Minibinder variants against a Levilactobacillus extracellular protein

The target is an extracellular protein from Levilactobacillus. Its binding site consists of strands and adjoining loops, with aromatic side chains set among charged ones.

Target sequence: MNKFVIGTAIALGIAGGFGWGTTAHAQTKWTAGTPQSLRGTWTQYRVQHKGHDTIVYWNELVATKKTVLIETEFGSQAYGGKRVGYRLNHGVYRLRDYDSSEKVWNYTKIKRNGQKMTLREYGRRHVGKPFKHVSGQVAHLTHNAKLNREALKSKS

Starting sequence of the 92-residue minibinder: GVYVYIVPAEKNATVEEIVAKAREVASKGDENGIPVPEADLGLTDDDDVVTIADRLQAYARKVKATQDEPVIVVVRVVLKKGKTYRVAVRRN

The binder meets this site with helix 1, helix 2 and strand 3. All complexes here are computer models, and all outcomes are predicted rather than measured. Each variant mutates the binder and is compared with the parent sequence, the best design up to that point.

1. Is A22Q+R23A an upgrade? Prediction: No, a downgrade. In the parent sequence, Ala22 and Arg23 of helix 1 lie against target Trp58, and the arginine forms a salt bridge with target Glu60. The variant cannot be placed reliably on the target. Crowding at position 22 or the lost charge could be responsible.

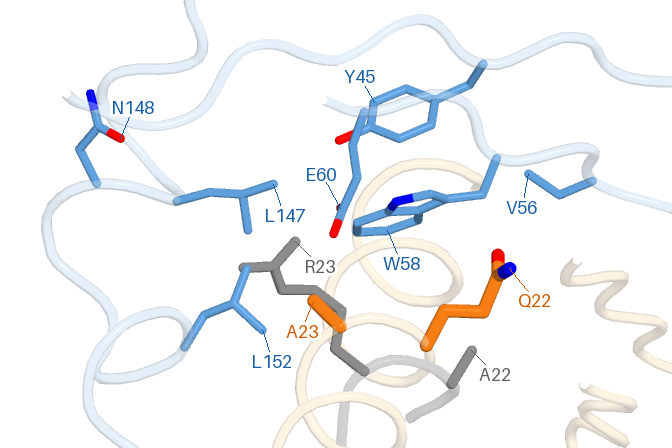
A22Q+R23A near target Trp58 and Glu60, with old side chains gray, new ones orange and target residues blue. Each close-up shows one of several predicted models, with close polar atoms joined by dashes; the text follows the consensus of the predictions, so the two can differ.

2. Would you keep the Q57I variant or drop it? Prediction: Drop it; modelled binding suffers. Binder Gln57, in helix 2, hydrogen-bonds to target Gln48, Lys50 and Tyr57. An isoleucine side chain cannot make such bonds, which may be why no dependable complex emerges.

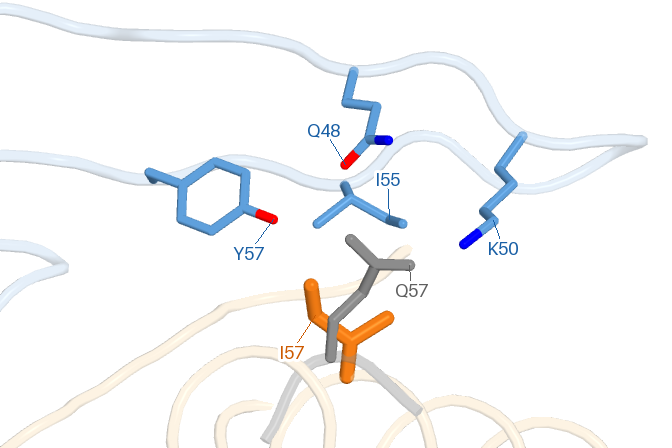
Q57I with target Gln48, Lys50, Ile55 and Tyr57.

3. Is binding impaired by R23N+R86P? Prediction: Yes, it is expected to be impaired. The mutations remove the arginines that touch target Trp58 and pair with target Glu60 and Glu71, and the binder's placement becomes uncertain. Proline may also distort strand 3.

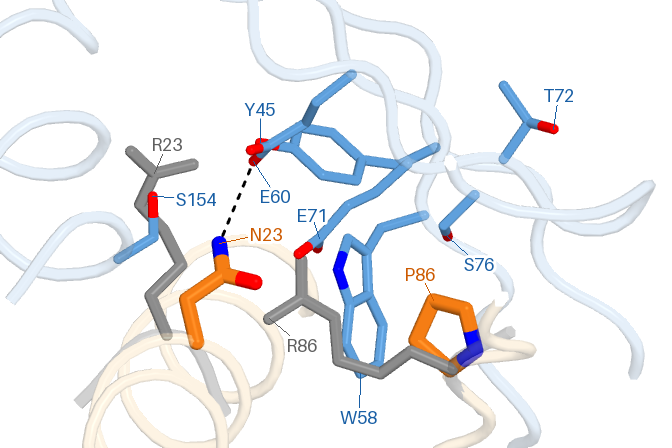
R23N+R86P with target Trp58, Glu60 and Glu71.

4. How does R23E+Q57Y affect affinity for the target? Prediction: Computed affinity decreases. Binder position 23 now carries the same charge as its former partner, target Glu60, while a bulky ring replaces the glutamine beside target Lys50 and Ile55. Repulsion and crowding are plausible, but the model is too uncertain to show either.

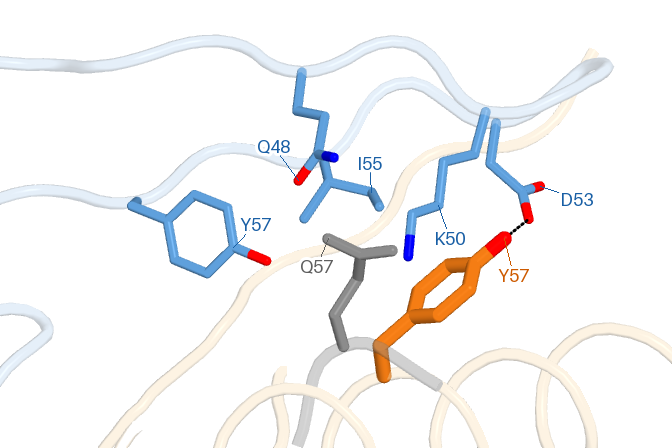
Q57Y among target Gln48, Lys50 and Tyr57.

5. Is the R23K+V49P variant an upgrade or a downgrade? Prediction: A large upgrade, and it becomes the parent sequence. Binder Lys23 preserves the contact with target Trp58 and the salt bridge to target Glu60. In helix 2, Pro49 rests against target Phe74 as valine did. Elsewhere, binder Arg91 gains a salt bridge to target Asp53, while binder Gln57 loses its hydrogen bonds. These contacts do not readily explain so large a gain, and neither mutation can be credited alone.

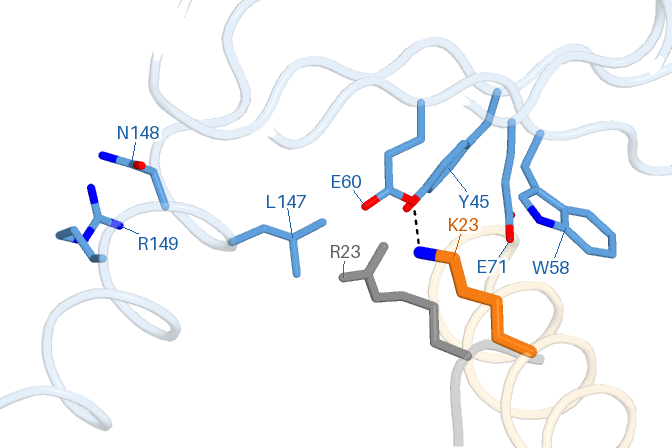
R23K with target Trp58 and Glu60.

6. Is V19P+T84P an upgrade? Prediction: No, a large downgrade. Binder Val19 sits against target Tyr45 and Trp58, and binder Thr84 pairs its backbone with target Ser76. Proline lacks a backbone amide hydrogen and could disrupt both helix 1 and strand 3, consistent with the variant having no trustworthy placement.

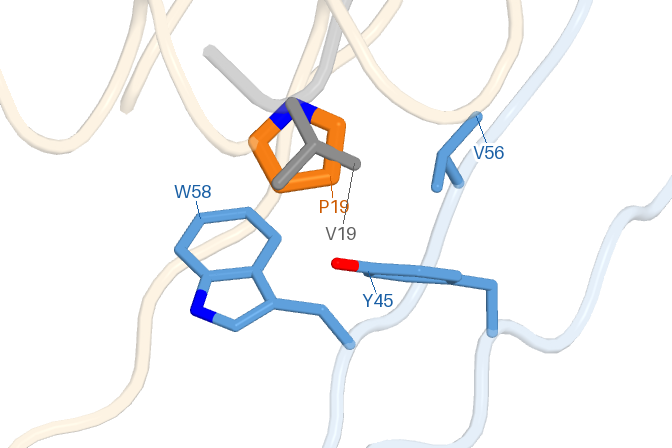
V19P with target Tyr45, Val56 and Trp58.

7. Would you keep the K81E variant or drop it? Prediction: Keep it; modelled binding improves. In a binder loop, Lys81 makes only a backbone hydrogen bond to target Arg124. Glu81 forms a salt bridge with that arginine and also touches and hydrogen-bonds to target His126. A negative charge appears to suit this basic patch, and K81E joins the parent sequence.

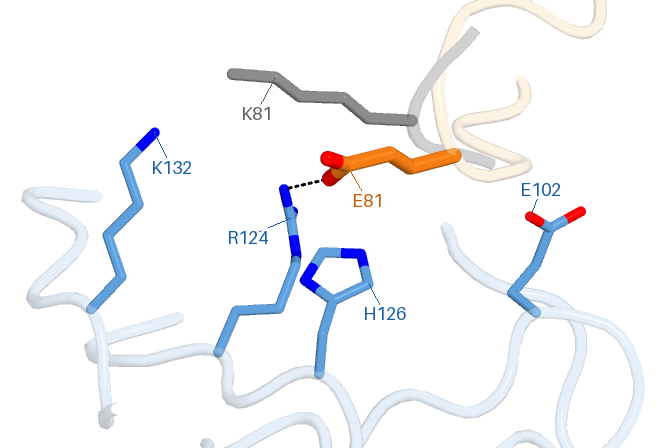
K81E beside target Arg124 and His126.

8. Is binding impaired by A53G+Q57I? Prediction: Yes, severely in the model. Ala53 of binder helix 2 touches target Tyr57 and makes a backbone hydrogen bond to it; glycine keeps neither interaction. Binder Ile57 meets target Ile55 and Tyr57, as glutamine does in this parent sequence. Glycine may loosen the helix, though Q57I was already unfavorable alone.

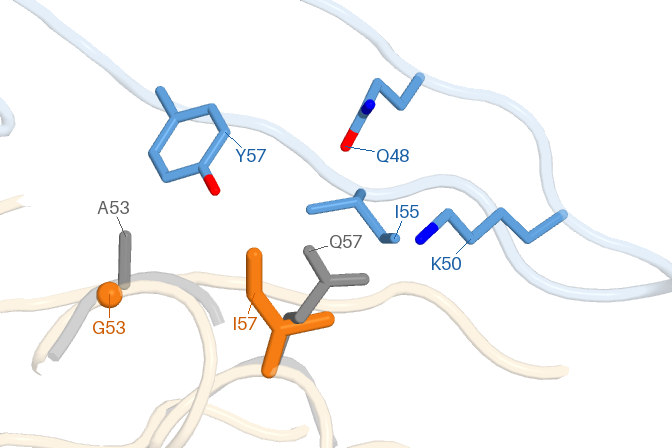
A53G+Q57I with target Ile55 and Tyr57.

9. What does Q57H+R86Y do to affinity? Prediction: Computed affinity falls sharply. The binder sits differently, with position 57 leaving target Ile55 and Tyr57 for target Lys50 and a hydrogen bond to target Asp53. Binder Tyr86 makes no lasting contact, whereas arginine engaged target Trp58 and Glu71. Either mutation could drive the rearrangement.

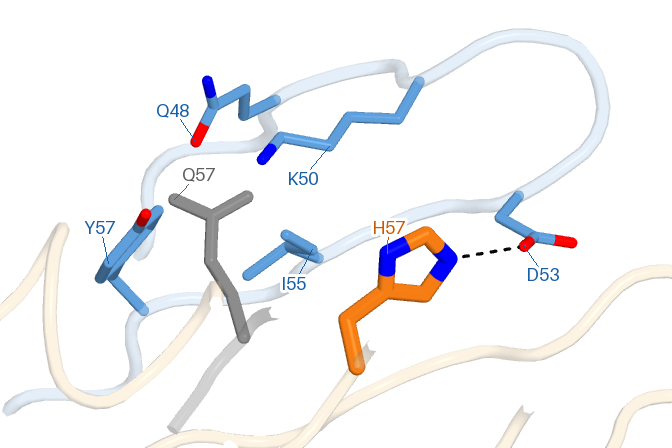
Q57H among target Lys50, Asp53, Ile55 and Tyr57.

10. Is the R61K+V87L variant an upgrade or a downgrade? Prediction: A large downgrade. Arg61 of binder helix 2 lies along target Ile55, hydrogen-bonds to the backbone of target Lys50 and forms a salt bridge with target Asp53. Lysine only grazes that aspartate. Binder Val87 rests on target Tyr57, but leucine merely brushes the surface, and the binder shifts. Preserving charge and hydrophobicity is apparently not enough when shapes change.

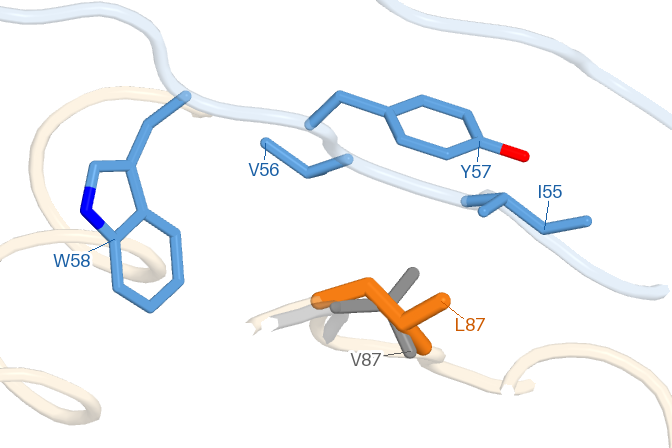
V87L with target Val56, Tyr57 and Trp58.

11. Is K83R+R86P an upgrade? Prediction: No, a steep downgrade. In binder strand 3, Arg83 keeps the salt bridge to target Glu121 but loses contact with target Gly75. Binder Pro86 still touches target Trp58 but cannot pair with target Glu71. That loss and a strained strand are likely contributors.

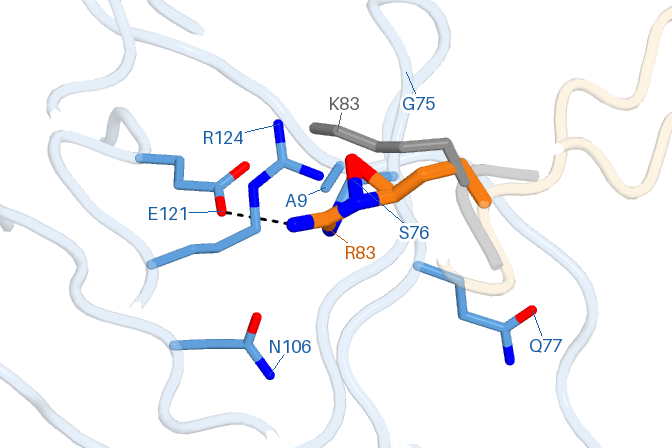
K83R with target Gly75, Glu121 and Arg124.

12. Would you keep the T84L+V87W variant or drop it? Prediction: Drop it; modelled binding suffers greatly. Binder position 84 loses its backbone hydrogen bond with target Ser76, and position 87 trades target Tyr57 for Trp58. Binder Ala53 also parts from target Tyr57. The larger side chains may unseat strand 3.

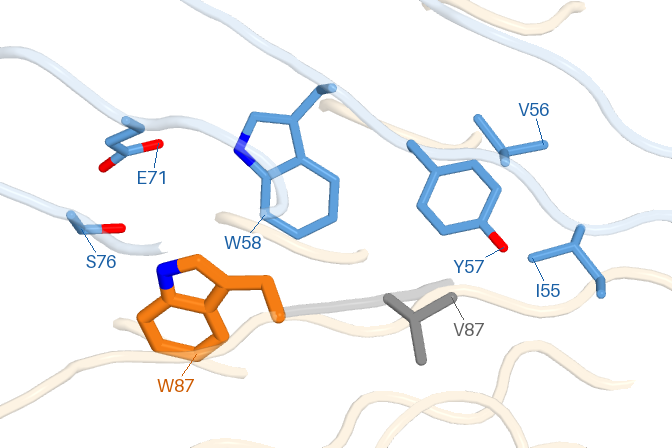
V87W beside target Tyr57 and Trp58.

13. Is binding impaired by K64H+A88F? Prediction: Yes, it is expected to be badly impaired. Position 64 in binder helix 2 hardly reaches target Asp53 with either side chain. Binder Phe88 retains the backbone bond to target Val56 and presses against target Val56 and Trp58, while binder Ile18 and Ala22 lose those partners. The ring seems to displace helix 1.

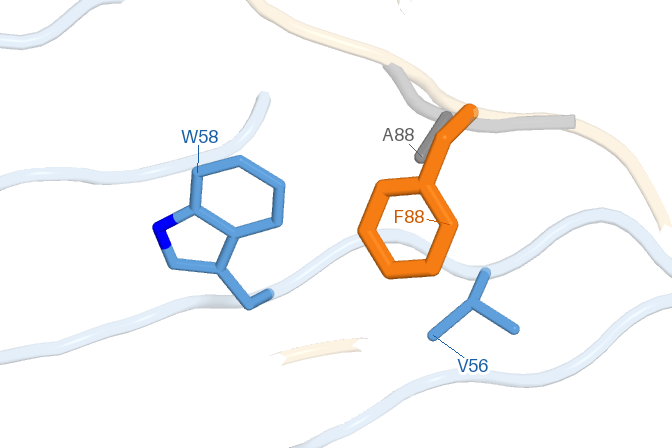
A88F with target Val56 and Trp58.

14. How does I18W+A88M affect affinity? Prediction: Computed affinity decreases greatly. Binder Trp18 keeps isoleucine's contact with target Val56 and adds target Thr54. Binder Met88 keeps its backbone bond and adds side-chain contact with target Val56 and Trp58. However, binder Val15 loses target Tyr45, Val47 and Val56, suggesting that the extra bulk props helix 1 away.

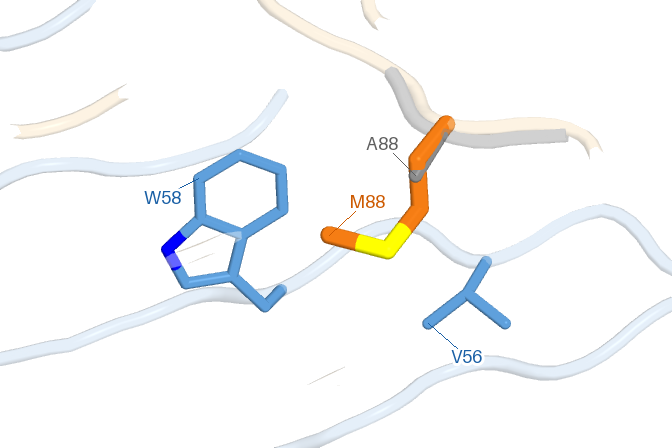
A88M with target Val56 and Trp58.

15. Is the R61E+K83R variant an upgrade or a downgrade? Prediction: A large downgrade. Binder Glu61 forms a salt bridge with target Lys50 but gives up arginine's hydrogen bond to that residue's backbone and its bridge to target Asp53. Binder Arg83 still pairs with target Glu121, yet leaves target Gly75 and touches the like-charged target Arg124. Both changes could be costly.

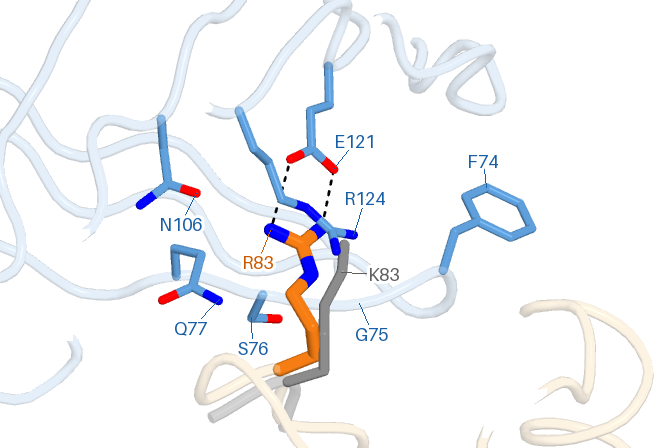
K83R near target Gly75, Glu121 and Arg124.

16. Is A26L+R90H an upgrade? Prediction: Yes, an upgrade, and both mutations enter the parent sequence. In binder helix 1, Leu26 reaches target Trp58, where alanine had no consistent contact. Binder His90 keeps the backbone pairing with target Thr54 but loses arginine's additional hydrogen bond. Binder Gly82 gains a backbone bond with target Ala78, which binder Thr84 now touches. Better burial of the tryptophan may help, though neither mutation is tested alone.

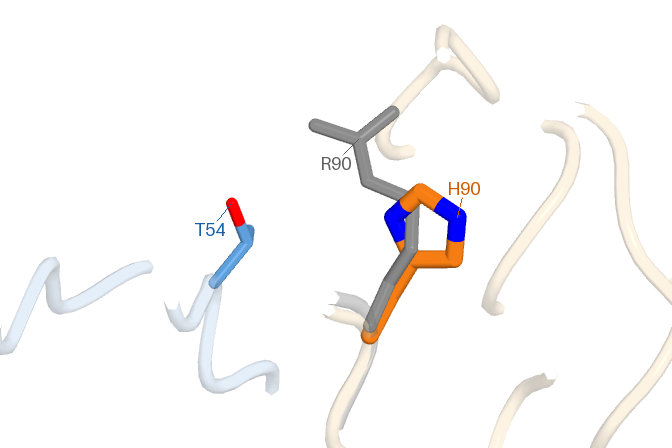
R90H beside target Thr54.

17. Would you keep the V19I variant or drop it? Prediction: Drop it; modelled binding suffers. Binder Ile19 retains valine's contacts with target Tyr45 and Trp58 and adds target Val56. The contacts do not explain the decline; perhaps valine already fills the available space.

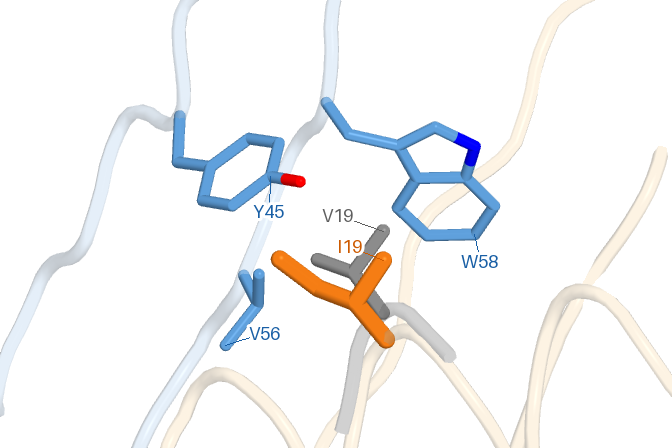
V19I with target Tyr45, Val56 and Trp58.

18. Is binding impaired by E81S+V89K? Prediction: Yes, impaired in the model. Binder Ser81 loses glutamate's interactions with target Gln77, Arg124 and His126, and only skims target Glu102. Binder Lys89 keeps valine's contacts with target Asp53 and Ile55 and adds a salt bridge to the aspartate. This apparently fails to offset the losses, which include binder Ala53's hold on target Tyr57.

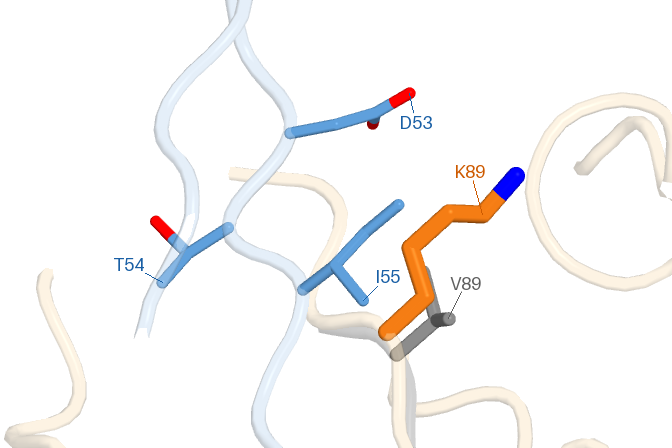
V89K with target Asp53, Thr54 and Ile55.

The best design overall carries R23K+A26L+V49P+K81E+R90H. Its interface is modelled with confidence, and it is predicted to bind far better than the starting sequence.

Final sequence: GVYVYIVPAEKNATVEEIVAKAKEVLSKGDENGIPVPEADLGLTDDDDPVTIADRLQAYARKVKATQDEPVIVVVRVVLKEGKTYRVAVHRN

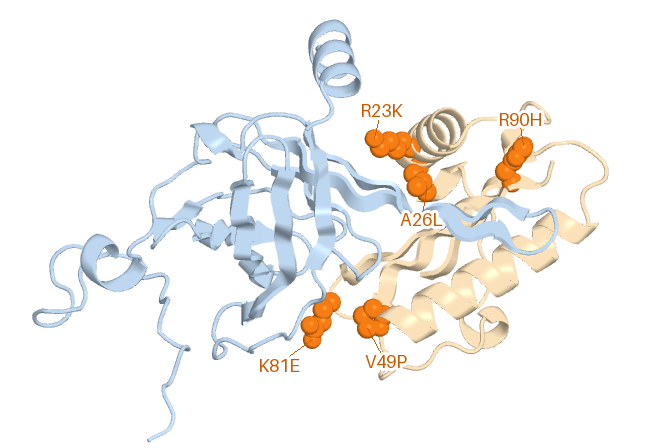
The whole final complex, with the target pale blue, the binder pale orange and side chains that differ from the start as orange spheres.

The predictions favor a binder whose strand 3 pairs its backbone with the target, joining binder Gly82, Thr84, Ala88 and His90 to target Ala78, Ser76, Val56 and Thr54. Helix 1 covers target Tyr45, Val56 and Trp58 with aliphatic side chains at positions 15, 18, 19, 22 and 26, and a small residue at 88 appears to leave it room. In helix 2, the favored design sets Pro49 against target Phe74, Ala53 against target Tyr57, and a hydrogen-bonding glutamine at 57.

Around this core, the predictions favor complementary charges: binder Lys23, Arg61, Lys83 and Arg86 facing target Glu60, Asp53, Glu121 and Glu71, respectively, and binder Glu81 facing target Arg124. They argue against proline at binder positions 19, 84 and 86, extra bulk at 18, 19, 87 and 88, and replacing binder Gln57 or Arg61, although most of these warnings rest on paired mutations. An added contact seems to be worth little if it pushes existing ones apart.